# Side-chain substitutions in a minibinder for a phage neck terminator protein

The target was a phage neck terminator protein from Sutterellaceae, possibly a single domain of it.

Target sequence: MAAVVDLTQAQIFSAVEQFLLNFSTPPLTRDGLHVIPGNVNDQSLPADGGDFCIYTPLLMSRRGTNAEDWNTAPAEAVNYDEYVETVWQIDCFSRSMVSAQQLATTFELIARSEAGVSFFKPLSVDCLFAENLRNLSFVLDSKKYVSRWSLELHLGFWKQIQVSFDFFTSVNVNVVNVDVSFPPT

Starting minibinder: SSMLMNITAIDEKGDRYEISILAEPLPSDDPLKAKTRVSVIGLRFNGKEVPRRSPIEEEIPASIYVFEKGDVLQRLIKRALQAVRDYLAQ

This is the structural model for those sequences.
Amino acid sequence: MAAVVDLTQAQIFSAVEQFLLNFSTPPLTRDGLHVIPGNVNDQSLPADGGDFCIYTPLLMSRRGTNAEDWNTAPAEAVNYDEYVETVWQIDCFSRSMVSAQQLATTFELIARSEAGVSFFKPLSVDCLFAENLRNLSFVLDSKKYVSRWSLELHLGFWKQIQVSFDFFTSVNVNVVNVDVSFPPT
Amino acid sequence: SSMLMNITAIDEKGDRYEISILAEPLPSDDPLKAKTRVSVIGLRFNGKEVPRRSPIEEEIPASIYVFEKGDVLQRLIKRALQAVRDYLAQ
Repeated sequence: MAAVVDLTQAQIFSAVEQFLLNFSTPPLTRDGLHVIPGNVNDQSLPADGGDFCIYTPLLMSRRGTNAEDWNTAPAEAVNYDEYVETVWQIDCFSRSMVSAQQLATTFELIARSEAGVSFFKPLSVDCLFAENLRNLSFVLDSKKYVSRWSLELHLGFWKQIQVSFDFFTSVNVNVVNVDVSFPPT
Repeated sequence: SSMLMNITAIDEKGDRYEISILAEPLPSDDPLKAKTRVSVIGLRFNGKEVPRRSPIEEEIPASIYVFEKGDVLQRLIKRALQAVRDYLAQ
């Protein structure tokens, strides 16, 4: 199987991280502590109190072709390609009301523009769109304001699914999506 | 959304194996704790249901399932084929 780039988890997480670092306004510190994956337990927050972003994968939807019919020689793999749309929640945090909003608004603008498309394309990622820009700011205790602005970044990429069927002369695989929607919480 | 994968395989002897695998999202209030359960829900050999003493399934975080899908499917298929071999050896 050739021509389809199969993106790893590390590659897509790196792509999101690099996007946030590259387009942060005001700039985020490039120290691994100010752009942080949100799906990791026991994440340390920056000690310097600076602005930071958390990127969290929320939903991964299958898009593309469904049923495939393969005939394989013994020990050959059945391969099918699947286009995946992923949704990333981007949270921008700041002690300044202006900075978190500016970060989030800029990411949304870039993701909707040719700049975002051009950034992701060499990484084999489609920048589809951004949406749901929201002010989620809160107060810790009655005296500490924490500015939080979030958005959802939609990215698409290809996966190759490979399954081996040793000692079989014929294999047919039929895949059916059952579209049962539950709102995420 | 759930995914149903129906596999029909014929070996060198002409024996027919049917494996049905369901991948289903498990609801969660916290997206970081959301999981996908992948289960063998059908297993037949030459049209005859193969009993399973215990469930053939895995649970995996939903956020990483798309990257682990091939490996999960491979493991479940191997376990299903082993269950057929065990059944036939009795």

All structures and binding outcomes described here came from computation, and none was measured experimentally.

## F67W

Replacing F67 with tryptophan in the binder's first helix left predicted binding essentially unchanged. Both rings packed against target T8, Q9, I12, M60, F157 and K159. This largely nonpolar site apparently accommodated a bigger aromatic group without rewarding it, and F67 was retained.

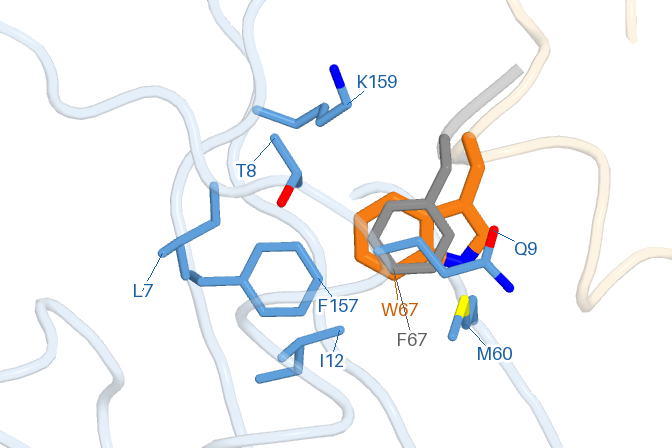
F67W with target L7, T8, Q9, I12, M60, F157 and K159; close-ups show the old side chain in gray, the new in orange and target residues in blue. Only one of the repeated predictions is pictured each time, with dashes for its possible hydrogen bonds; the text goes by what most predictions agree on, which may be fewer bonds.

## T8D

The T8D substitution, in the binder's first strand, was favored by the calculation, and this mutant became the best design so far. Either residue paired with target N172 through a backbone hydrogen bond. Nearby, binder N6 gained a hydrogen bond to target N174, binder A9 reached target V171, and binder D11 shifted from target F168 to F167. Any benefit therefore seemed indirect, perhaps arising from how the strand settled.

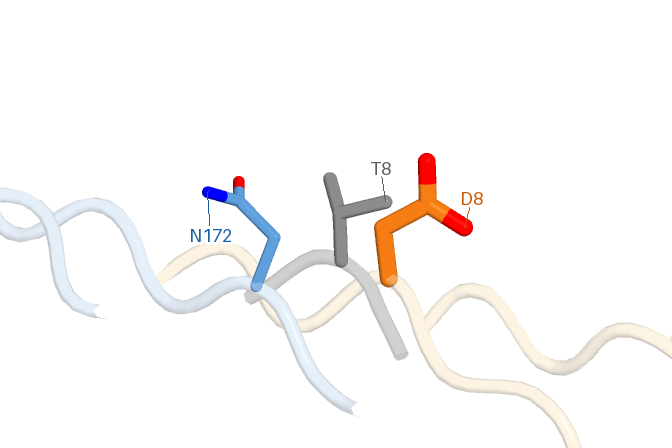
T8D beside target N172.

## N6Y

Predicted binding barely changed with N6Y, also in the first strand. Tyrosine kept the backbone pairing with target N174 but lacked asparagine's additional hydrogen bond to it. That extra bond appeared dispensable, which cautioned against crediting it for the gain from T8D. N6 stayed.

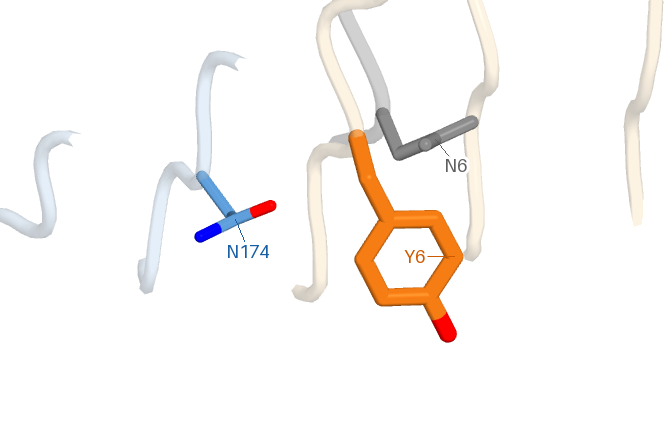
N6Y next to target N174.

## F67I

Isoleucine at binder position 67 was predicted to destabilize the complex and was discarded. No reliable binding arrangement emerged, so its contacts could not be assessed. Since tryptophan had been tolerated, the site around target I12, M60 and F157 probably needed a broad aromatic surface that a smaller, branched side chain could not supply.

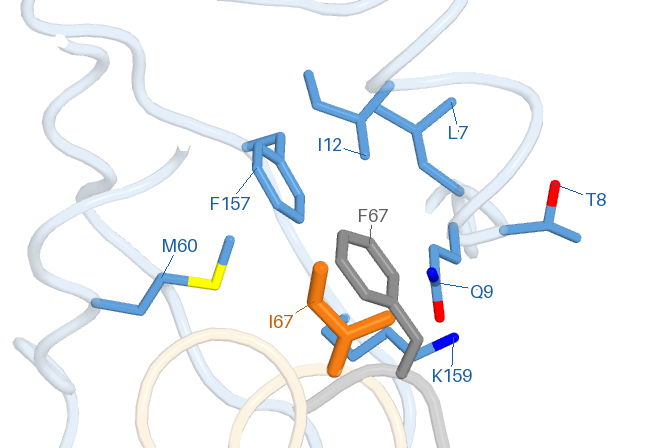
F67I amid target L7, T8, Q9, I12, M60, F157 and K159.

## D11L

The calculation disfavored D11L, in the first strand, and it was dropped. Aspartate had touched target F167 and made a hydrogen bond involving backbone with target T169. Leucine lacked that bond and contacted both F167 and F168, while binder Y17 and L81 lost contact with F167. Its added hydrophobic packing may have come at its neighbors' expense.

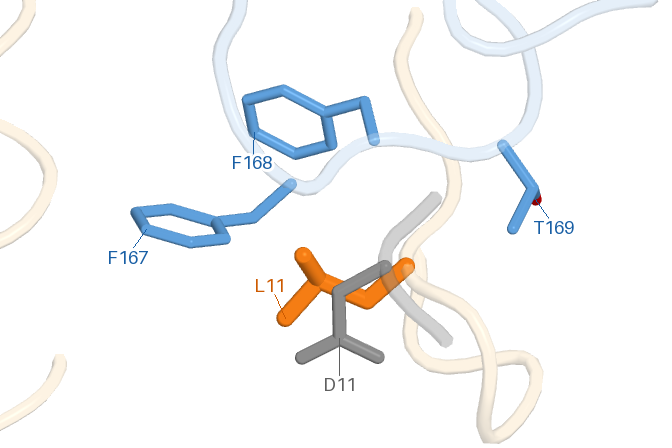
D11L with target F167, F168 and T169.

## D8P

Proline in place of binder D8 was expected to reduce affinity, and the mutant was set aside. The complex could not be modelled with confidence. Proline has no amide hydrogen and restricts backbone geometry, so it plausibly disrupted the strand pairing that aspartate had maintained with target N172.

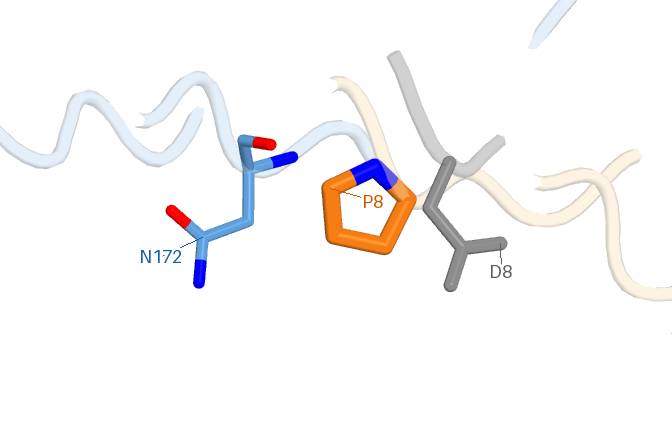
D8P opposite target N172.

## A9G

Predicted binding was improved by A9G, which joined T8D in the best design so far. Alanine in this first-strand position had packed against target F168 and V171, whereas glycine only grazed F168, S170 and V171. In the binder's other contacts, S2 gained target F182 and P31 gained target L58. Removing the methyl group may have let the chains settle differently, although the local contacts did not explain the gain.

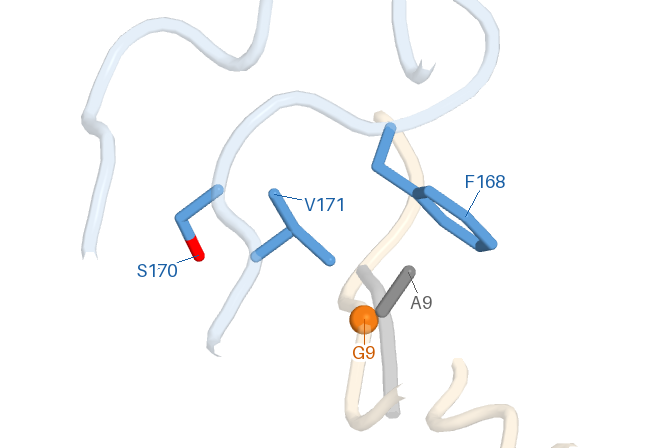
A9G with target F168, S170 and V171.

## D8I

The D8I mutant had about the same predicted affinity as the best design so far and was not adopted. Backbone pairing with target N172 survived, although binder S2 and P31 lost their new contacts. That isoleucine could stand in for aspartate suggested that negative charge had not been the source of the earlier improvement.

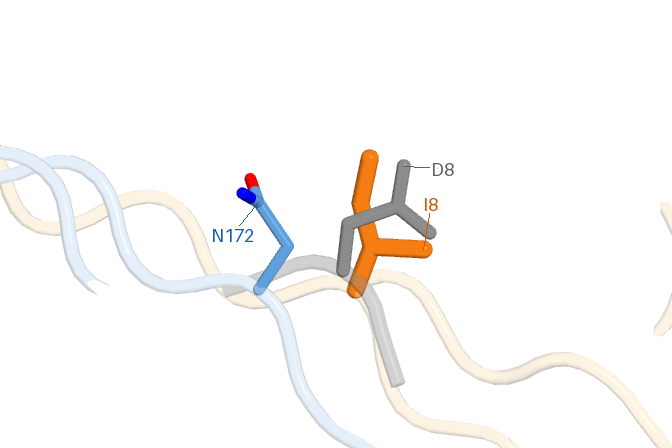
D8I alongside target N172.

## S1N

At the binder's N-terminus, S1N was neither clearly favored nor disfavored by the calculation. Serine had touched target D179; asparagine also packed against target R62 and hydrogen-bonded to its backbone. Binder S2 and P31 again lost their contacts with target F182 and L58. A polar bond at a potentially mobile chain end may have been worth little, and S1 remained.

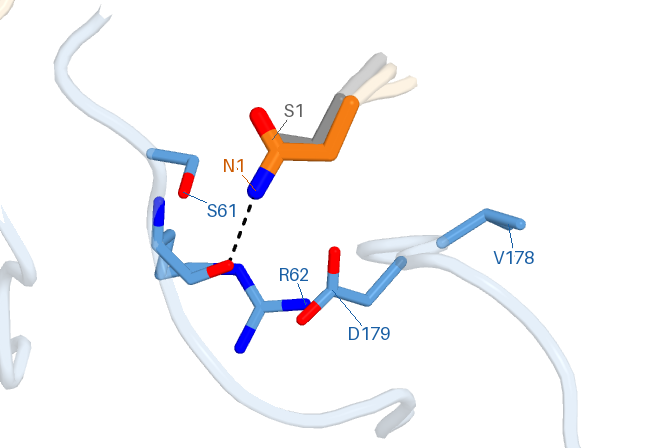
S1N near target S61, R62, V178 and D179.

## Y17F

Removing a hydroxyl from the binder's second strand with Y17F had little effect on predicted binding. Both residues lay against target F167 and F168, suggesting that the aromatic ring was sufficient for this contact. Tyrosine was kept.

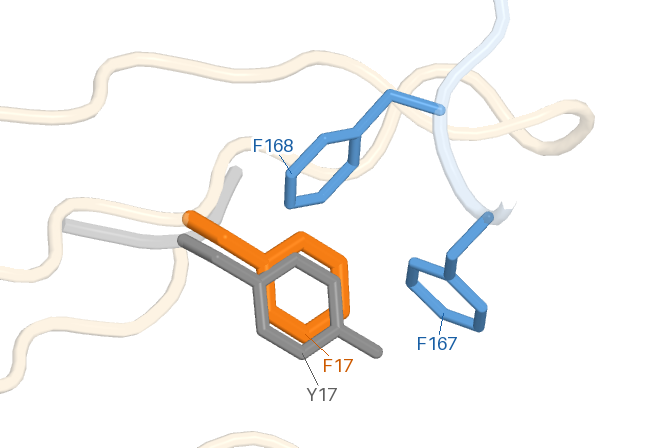
Y17F beside target F167 and F168.

## I10T

Expected affinity stayed about level with I10T, which was not carried forward. Threonine preserved the first strand's backbone hydrogen bonds with target T169 and S170, though binder S2 lost contact with target F182. Both side chains are β-branched and suit an extended strand, which may have mattered more than polarity.

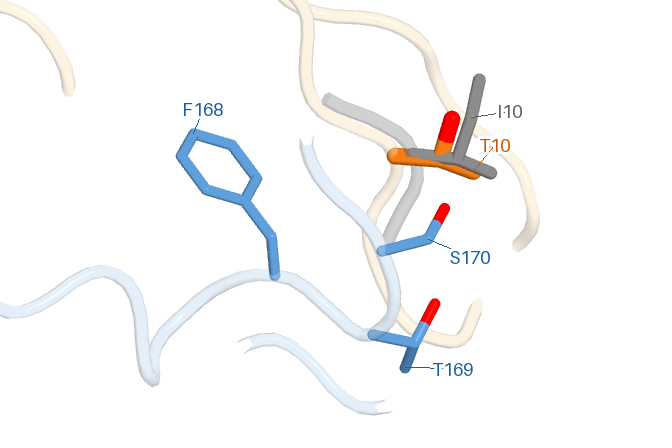
I10T with target F168, T169 and S170.

## P31M

In a binder loop, P31M left the predicted stability of the complex much as it was. Methionine packed against target L58 just as proline had, while binder S1 and S2 lost contact with target D179 and F182. The longer side chain found no additional partner, and proline stayed.

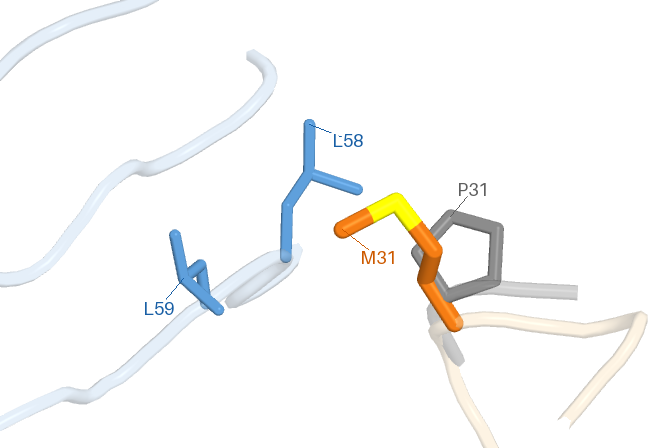
P31M near target L58 and L59.

## D11E

Lengthening the acidic side chain with D11E produced no clear change in predicted binding, so D11 was retained. Glutamate touched target F168 as well as F167, and binder S2 lost target F182. Unlike leucine, it did so without costing binder Y17 and L81 their contacts, which might explain why it was tolerated.

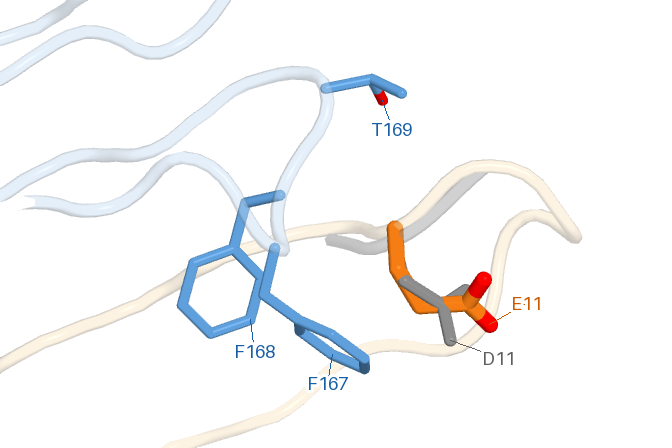
D11E beside target F167, F168 and T169.

## K69L

K69L, in the first helix, was predicted to stabilize the complex and was added to T8D and A9G in the best design so far. Leucine gave up lysine's salt bridge with target E82 but still packed against target I161. Binder I64, Y65 and V66 gained contacts with target F13, M60 and K159, respectively, while binder S1 and S2 lost target D179 and F182.

Better packing around the helix seemed to outweigh the ion pair. In the starting model, the lysine had also lain near the positively charged target R62, so its charge may have been a mixed benefit.

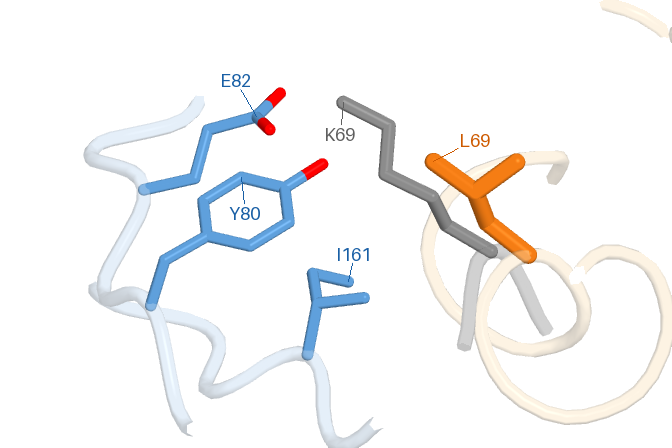
K69L with target Y80, E82 and I161.

## I10V

Shortening binder I10 to valine left predicted binding nearly unchanged. The backbone hydrogen bonds with target T169 and S170 persisted, again suggesting that this position worked mainly through its main chain. Isoleucine was retained.

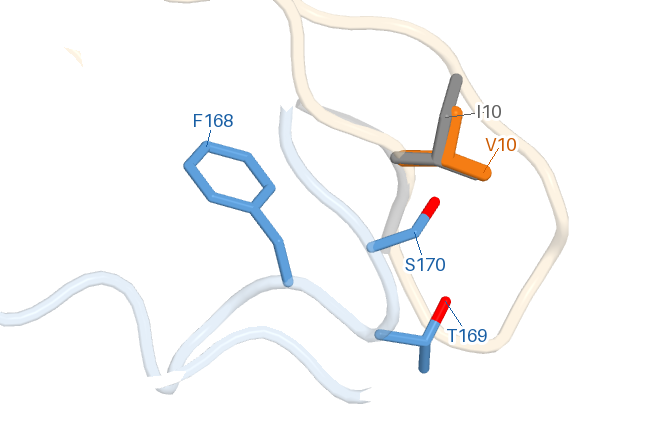
I10V next to target F168, T169 and S170.

## I10T with L69 present

Tested on the design containing K69L, I10T was again roughly neutral in the calculation and was not kept. Pairing with target T169 and S170 held, while binder I64 lost contact with target F13. Isoleucine, valine and threonine thus appeared largely interchangeable here.

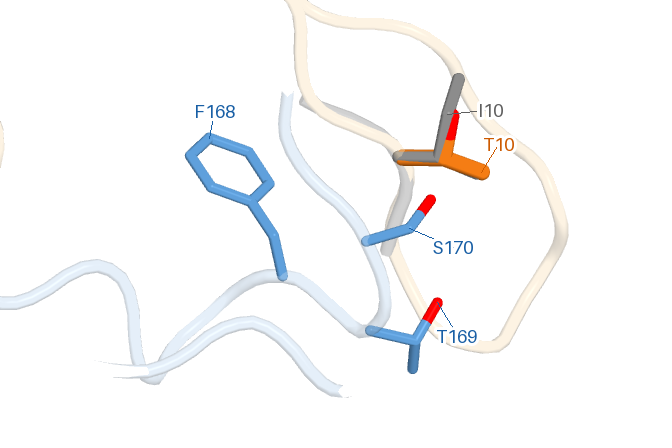
I10T opposite target F168, T169 and S170.

## I7T

The first-strand substitution I7T was expected neither to enhance nor to reduce affinity appreciably. Threonine still touched target F165, and binder M5 gained contact with that ring, while binder L69 lost target I161. M5 may have compensated for the smaller, more polar side chain. I7 stayed.

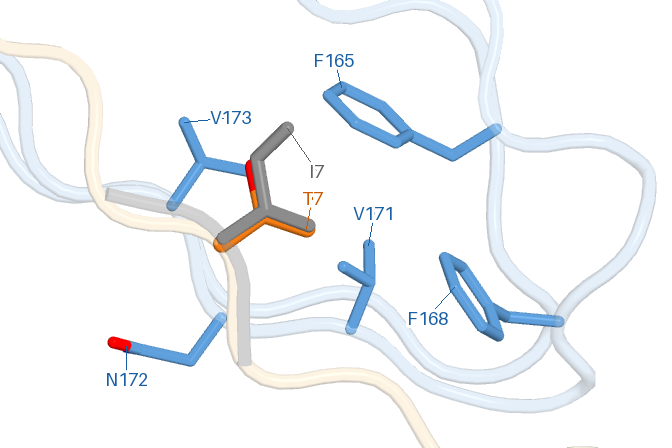
I7T among target F165, F168, V171, N172 and V173.

## D11E with L69 present

On the design containing K69L, D11E improved predicted binding and was adopted. As before, glutamate contacted target F167 and F168, where aspartate had reached only F167. This time binder Y65 also formed a hydrogen bond with target E82, the former partner of binder K69. Binder E12, I64 and L81 lost contacts with target T169, F13 and F168, respectively.

The F168 contact alone could not explain the gain, since it had also appeared in the neutral D11E and disfavored D11L mutants. The benefit may have depended on K69L freeing target E82, although the contacts did not establish this.

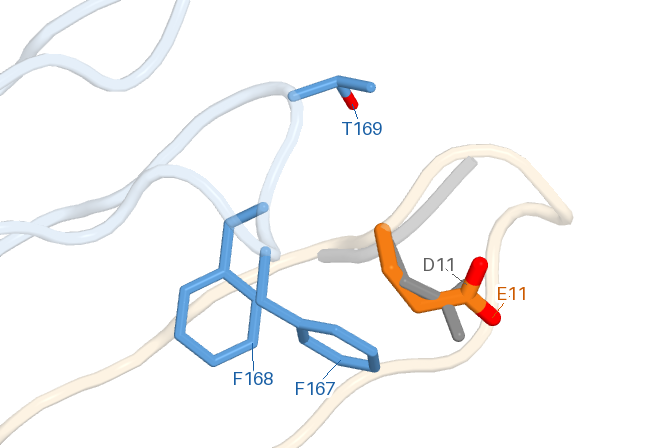
D11E with target F167, F168 and T169.

## The design combining T8D, A9G, D11E and K69L

The best design overall carried these four substitutions. Its predicted binding was far better than that of the starting design, and its interface was modelled with confidence.

Final minibinder: SSMLMNIDGIEEKGDRYEISILAEPLPSDDPLKAKTRVSVIGLRFNGKEVPRRSPIEEEIPASIYVFELGDVLQRLIKRALQAVRDYLAQ

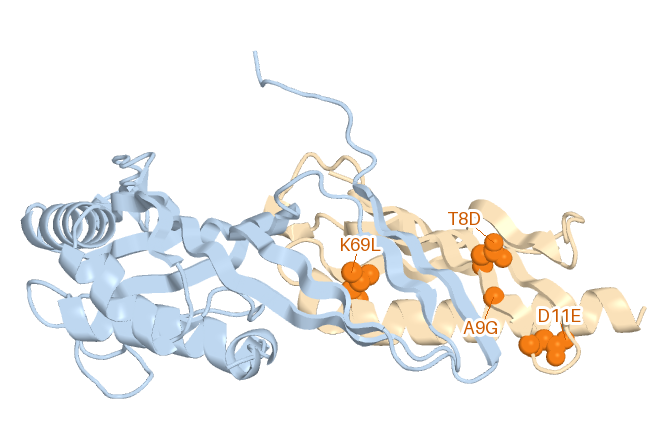
The whole final complex, with the target in pale blue, the binder in pale orange and side chains that differ from the start as orange spheres.

## What the target wants from a binder

The predictions favored a first strand whose backbone, at binder positions 2, 4, 6, 8 and 10, paired with the target segment from T169 to V178. Side-chain choice was fairly permissive at positions 6 and 10. Position 8 did best with aspartate or isoleucine, and position 9 with glycine.

Hydrophobic packing supplied much of the remaining modelled interface. Binder position 67 called for an aromatic ring against target I12, M60 and F157, and position 69 preferred leucine to lysine beside target I161. Target F167 and F168 were met by an aromatic residue at binder position 17 and an acidic one at 11, preferably glutamate once L69 was present. Binder V66, L73, I77 and L81 added nonpolar contacts, though these positions were never varied.

The calculations argued against proline at position 8 in the paired strand, isoleucine in the aromatic site at 67, and leucine at 11. They did not reliably reward an extra contact or hydrogen bond by itself.